User: The target is a bacterial XRE family transcriptional regulator. Where does this helical minibinder sit on it?

Target: MNTEMKKTVVYSTGDKILNIMKEQDMDIPELSLRCGVREDVLMDILAGIREADISTLCKIADGLEICVRELCPDEESYVVPVEKDILAKLIVISELKEMELEELIGTILENGIEEHGFYE

Starting binder: SAALEALRNAERERIARMLFRKYYNQYVYYRAAGDKRRAMRAHRGMMTVKLAYRLAREYGLTMEQALRIASQ

Backbone model:
């Protein structure tokens, strides 16, 4: 059975921004002034019409005086397409190491993140 | 065709932007006025428009159709 009937509540970046603005009693004109993002761009981001790039998210986070990580979806999983040749190699490696494929991929990603200086 | 769908998406965006701005302005107004019931109603309108826009894009609906669904 497809589980489409189970909706996971996913707070978008726009939802998180709106909630923080509500907590700070801030409106769009004030945020625009503080972060240097145009009011119409902010409105579209809040509405879900526009996705903010990382540069814009950093400006908004600075204007809200929060860490940009508070604006990132922390309950979302992203599906990233993997080239078939890469996937085939990962499968062979998982069999040789007697690891589940998902475990192997997780390990490789964690090591790669650490090598590129992303700490938490 | 791709050109026709682009025109439909532009209309979806126009309607979503207009309605979201309307409800957001109502929300800010009623919240500042201390009218909690009307502020909550406006906030619900904002969320409905966001959902409707996503549905219209995903399933090829008009905003009218998507709003009817999202209001459930």
């Amino acid at each position: 059975m497809n589980t489409e009937m189970k909706k996971t509540v996913v707070y978008s970046t726009g939802d998180k921004i709106l909630n923080i603005m509500k907590e700070q009693d801030m409106d769009i004109p004030e945020l625009s002034l503080r972060c240097g993002v145009r009011e119409d761009v902010l409105m579209d981001i809040l509405a879900g019409i526009r996705e903010a790039d990382i540069s814009t998210l950093c400006k908004i986070a600075d204007g809200l005086e929060i860490c940009v990580r508070e604006l990132c979806p922390d309950e979302e999983s992203y599906v990233v397409p993997v080239e078939k040749d890469i996937l085939a190699k990962l499968i062979v490696i998982s069999e040789l190491k007697e690891m589940e494929l998902e475990e192997l991929i997780g390990t490789i990603l964690e090591n790669g993140i650490e090598e590129h200086g992303f700490y938490e | 065709s791709a050109a026709l769908e682009a025109l439909r998406n532009a209309e979806r965006e126009r309607i979503a932007r207009m309605l979201f701005r309307k409800y957001y302005n109502q929300y800010v107004y009623y919240r500042a006025a201390g009218d909690k019931r009307r502020a909550m109603r406006a906030h619900r309108g904002m969320m409905t428009v966001k959902l409707a826009y996503r549905l219209a894009r995903e399933y090829g609906l008009t905003m009218e159709q998507a709003l009817r669904i999202a209001s459930q």

Advisor: It covers a mostly helical site, where the target's nonpolar L18, I28, M43, L46, A47 and I49 lie beside charged D15, K22 and D44. All structures and binding outcomes here are predicted, not measured. Each variant edits the parent, the best binder so far.

User: Binder A16 touches target I49, while K50 pairs with target D15, hydrogen-bonds to L46's backbone and touches A47. Does binding drop with A16V and K50W?

Advisor: Yes, predicted binding drops sharply, and no reliable pose emerges. Losing lysine's salt bridge may be responsible, though valine could contribute.

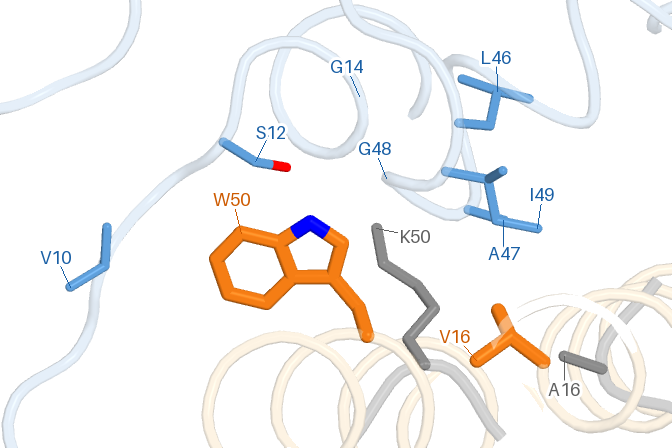
A16V and K50W near target L46, A47 and I49, with old side chains gray, new ones orange and target residues blue. The close-ups each come from a single predicted structure, whose polar contacts are dashed; only those that persist from model to model count as bonds in the text.

User: Binder F20 rests on target M43, L46 and A47, and M46 on target L18. Which way does binding move with F20Y and M46A?

Advisor: Far downward, in the prediction. Tyrosine keeps the ring's partners, but alanine loses L18, and binder Y59 now meets target F118 and Y119. Lost packing or a hydroxyl in nonpolar surroundings could explain the fall.

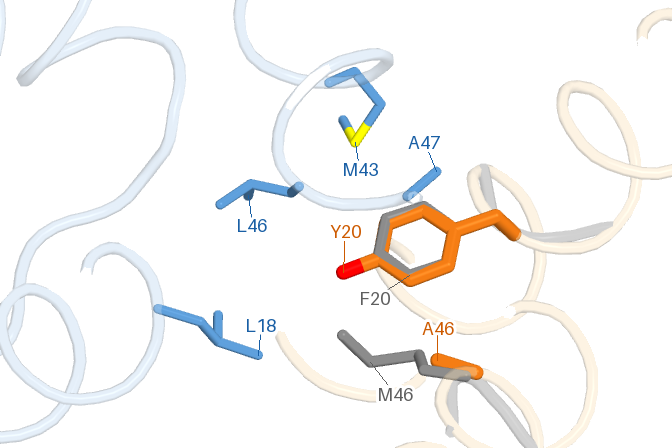
F20Y and M46A near target L18, M43 and L46, with the old binder laid onto the new pose.

User: Binder Y27 grazes target K22, and K50 pairs with target D15. Is Y27F with K50R stronger or weaker?

Advisor: Weaker, it is predicted. F27 lies against K22, and arginine keeps lysine's partners while adding target S12 and G14, but binder Y24 loses target L18. The larger arginine may shift the fit.

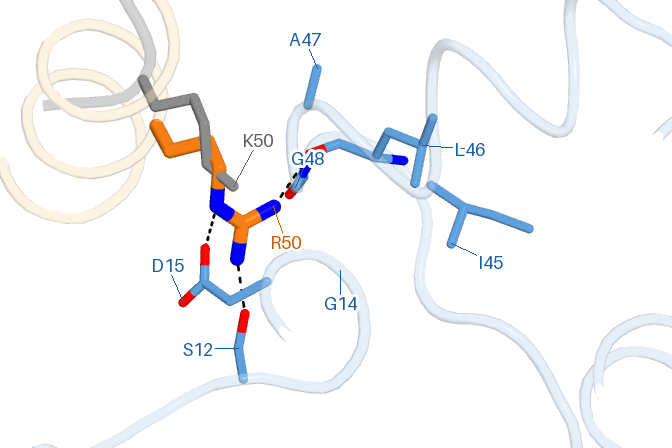
K50R near target S12, G14, D15 and L46.

User: Binder Y24 touches target L18, I28 and M43 and hydrogen-bonds to I28's backbone; F20 shares M43. Do F20V and Y24F lower binding?

Advisor: Yes, steeply in the model, leaving no dependable pose. Valine probably underfills the patch, and phenylalanine lacks tyrosine's hydroxyl, but their effects cannot be separated.

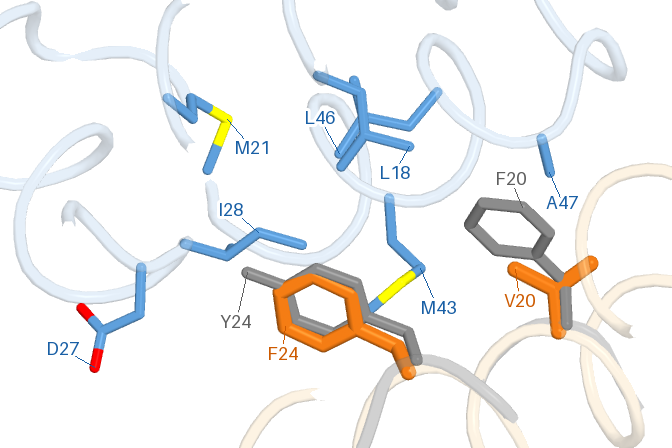
F20V and Y24F near target I28, M43 and L46, laid onto the parent's pose.

User: Binder R17 forms a salt bridge with target D44, and F20 covers target M43, L46 and A47. Where do R17N and F20W take binding?

Advisor: Far down, by prediction, with the binder's placement uncertain. Short, neutral asparagine cannot keep the salt bridge, and tryptophan's bulk may add strain.

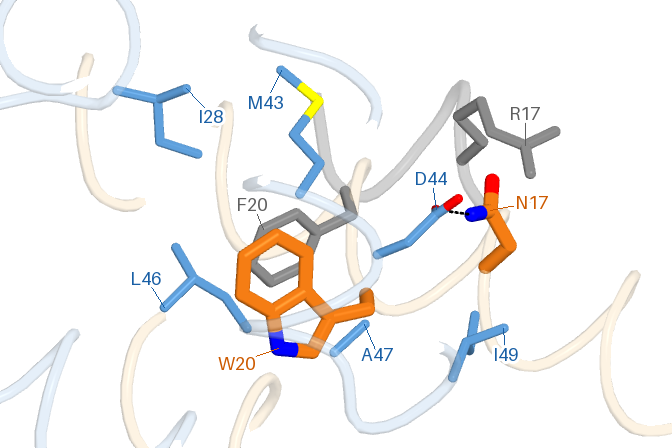
R17N and F20W near target M43, D44 and L46.

User: Binder R31 touches target K22 and hydrogen-bonds to its backbone; A32 has no steady partner. Is R31W with A32R stronger or weaker?

Advisor: Stronger, as modelled, so this becomes the parent. W31 lies against target K22 and D25, while R32 forms salt bridges with target D25 and D27 and bonds to D25's backbone. Charge matching and aromatic packing may both help.

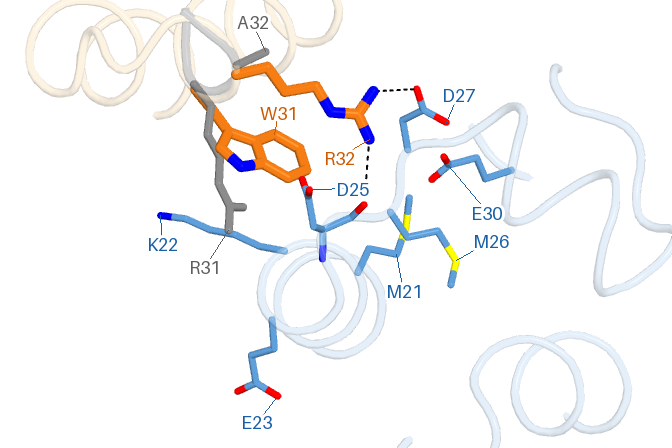
R31W and A32R near target K22, D25 and D27.

User: Binder R17 pairs with target D44, and Y53 leans on target I49. Does binding fall after R17W and Y53I?

Advisor: Yes, a large fall is predicted, without a trustworthy pose. Tryptophan removes the charge facing D44, and isoleucine may cover I49 less well.

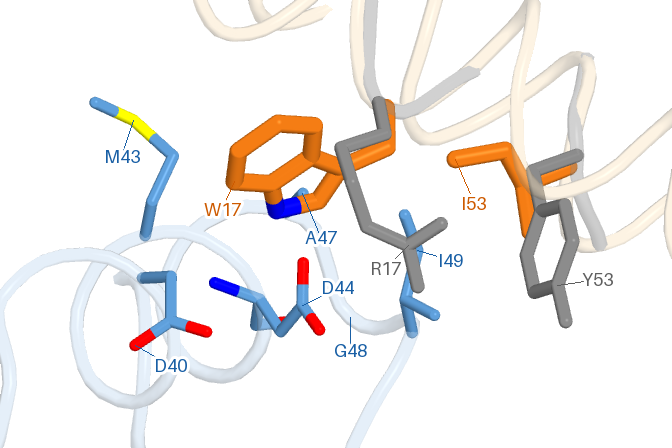
R17W and Y53I near target D44 and I49, laid onto the parent's pose.

User: Binder Y24 bonds to target I28's backbone, and R32 pairs with target D25 and D27. If the parent acquires Y24T and R32H, which way does binding go?

Advisor: Steeply downward, the model suggests, and no clear pose remains. Both replacements are probably too short for the old contacts, and histidine is mostly uncharged.

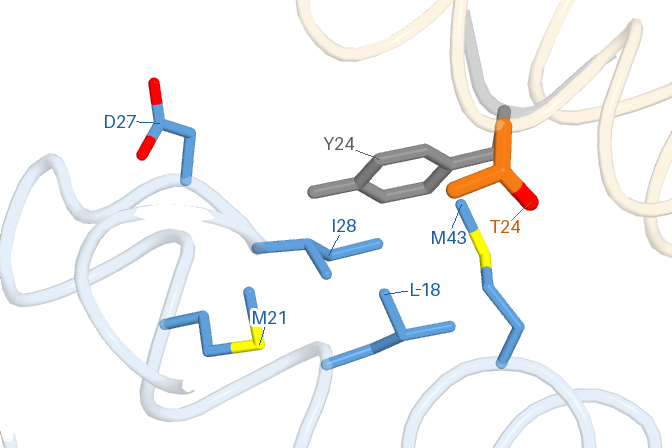
Y24T near target L18, I28 and M43.

User: Binder A2 has no steady contact, and R21 touches target M43. Would A2E with R21S be stronger or weaker?

Advisor: Neither; predicted binding is about equal, so the parent stays. E2 finds no partner and serine still touches M43, suggesting that arginine's length and charge are dispensable here.

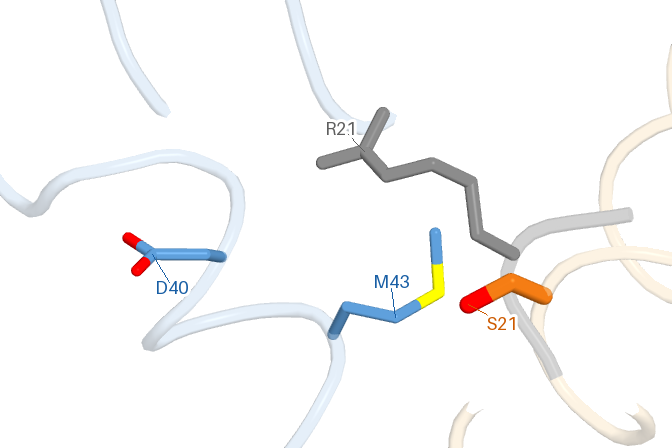
R21S near target D40 and M43.

User: Binder F20 covers target M43, L46 and A47; in this parent K50 bonds to target S12, D15 and L46. Do F20W and K50M reduce binding?

Advisor: Yes, computed binding declines. Tryptophan keeps the ring's contacts and adds target I28, while methionine retains only A47 and binder Y24 loses M43. The missing polar bonds are a likely cost, though the bigger ring may also disturb its neighbor.

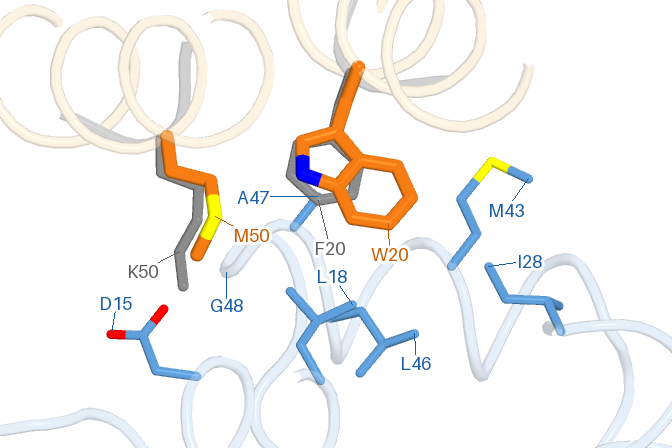
F20W and K50M near target D15, I28, M43 and A47.

User: With those same contacts at stake, where does binding head under F20L and K50E?

Advisor: Far lower, in the prediction, with no settled pose. Glutamate probably repels target D15, and leucine may not replace the ring's broad surface.

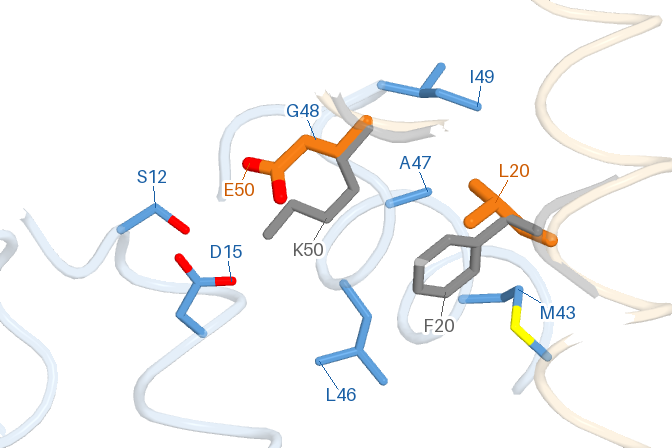
F20L and K50E near target D15, M43 and L46, laid onto the parent's pose.

User: Binder A16 now only brushes target I49, and M47 skims target D15 and L18. Is A16W with M47N a stronger or weaker candidate?

Advisor: It is expected to be weaker. W16 finds no steady partner, N47 only grazes D15, and binder E13 loses I49. Tryptophan may disturb that edge, or asparagine may destabilize its helix.

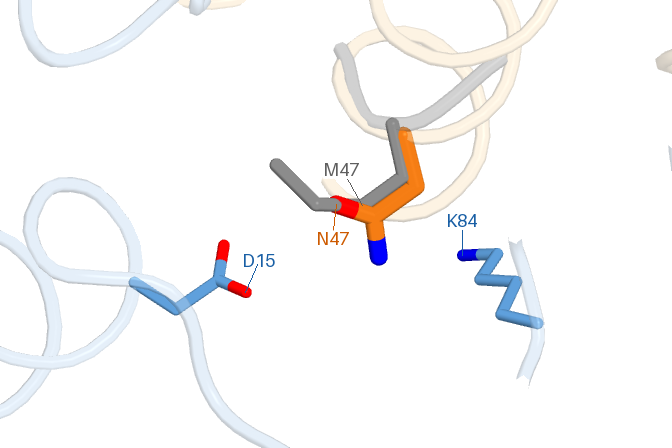
M47N near target D15 and K84, with the old binder laid onto the new pose.

User: Binder E13 touches target I49, and Y27 lightly meets target L18 and K22. Does binding go down with E13Q and Y27L?

Advisor: No, it stays about level in the model, and the parent is kept. Glutamine holds I49 and leucine settles on L18, so neither the charge nor the ring seems essential.

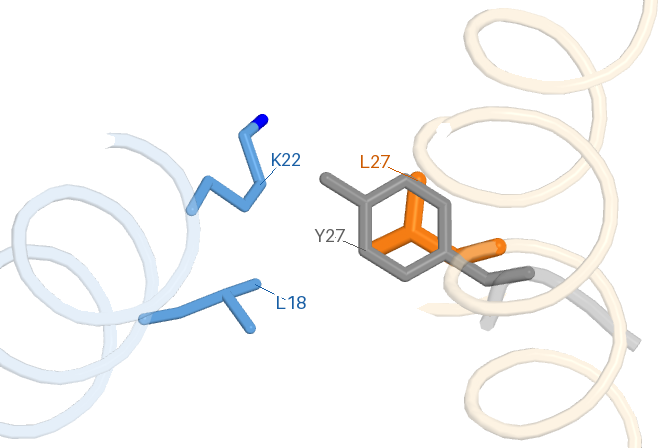
Y27L near target L18 and K22.

User: Binder F20 sits on target M43, L46 and A47, while M40 has no steady contact. Which direction does binding take with F20V and M40W?

Advisor: Sharply downward, as computed, with no convincing pose. Valine again probably leaves the patch underfilled, although tryptophan could disrupt the binder itself.

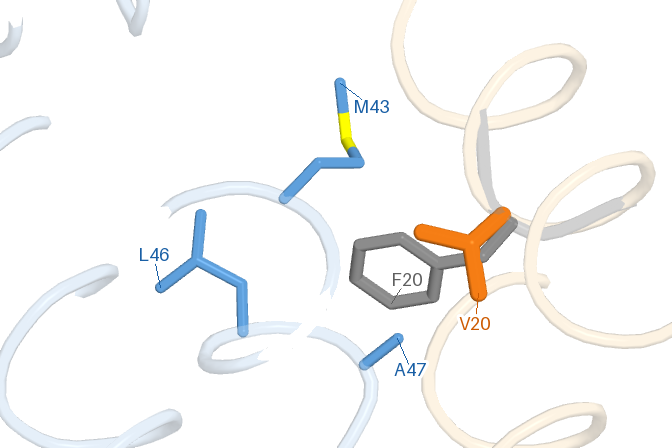
F20V near target M43, L46 and A47, laid onto the parent's pose.

User: Binder R17 pairs with target D44, beside the patch under F20. Is R17E with F20A stronger or weaker?

Advisor: Much weaker, by prediction, and the binder cannot be reliably placed. Glutamate would face a like charge and alanine removes the ring, so both plausibly hurt.

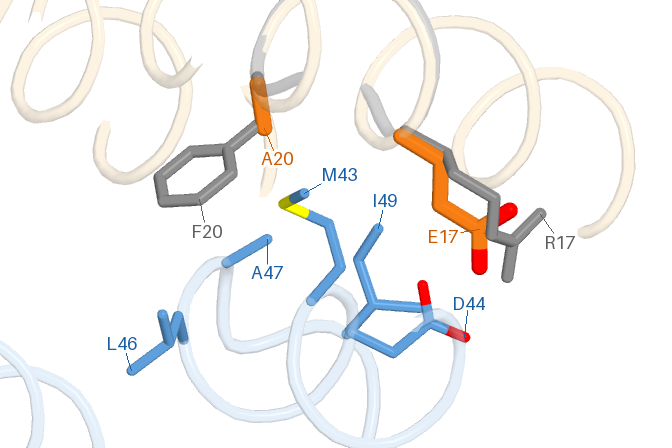
R17E and F20A near target M43, D44 and L46, laid onto the parent's pose.

User: Neither binder A39 nor Y59 steadily touches the target. Does binding decrease with A39E and Y59H?

Advisor: No, predicted binding rises, and this becomes the parent. E39 forms a salt bridge with target K22, while H59 has no steady partner. The bridge is the likelier cause, despite binder K36 now lying near the like-charged K22, but neither edit is tested alone.

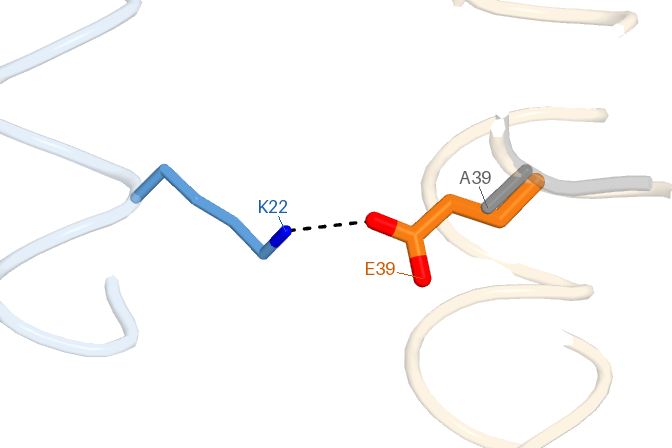
A39E near target K22.

User: Which design is best overall?

Advisor: The one carrying R31W, A32R, A39E and Y59H. Its predicted binding is far better than the start's, and its interface is modelled with confidence.

Final binder: SAALEALRNAERERIARMLFRKYYNQYVYYWRAGDKRREMRAHRGMMTVKLAYRLAREHGLTMEQALRIASQ

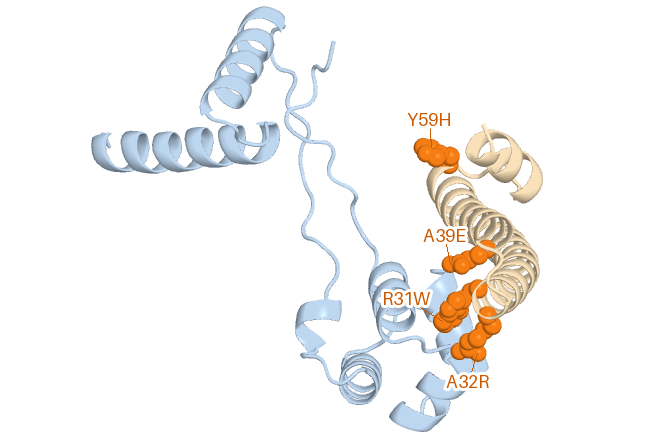
The final complex, with the target pale blue, the binder pale orange and side chains that differ from the start as orange spheres.

User: What does this target want from a binder?

Advisor: The predictions favor an aromatic center: binder F20 over target M43, L46 and A47, and binder Y24 against target L18, I28 and M43, hydrogen-bonded to I28's backbone. Binder M46 and Y53 add nonpolar cover for target L18 and I49, respectively.

Around that center, they favor complementary charges: binder R17 for target D44, K50 for target D15, R32 for target D27 and nearby D25 or E30, and E39 for target K22. Binder W31 adds a broad ring against target K22, D25 and M26.

Binder positions 2, 13, 21 and 27 appear tolerant of the edits tried. The predictions disfavor variants that shrink F20 or Y24, remove or reverse the charge at 17 or 50, or put bulk at 16. Even those with another aromatic at 20 or arginine at 50 fall behind, so added contacts alone are a poor guide. Because the edits come in pairs, each single-position preference remains an inference.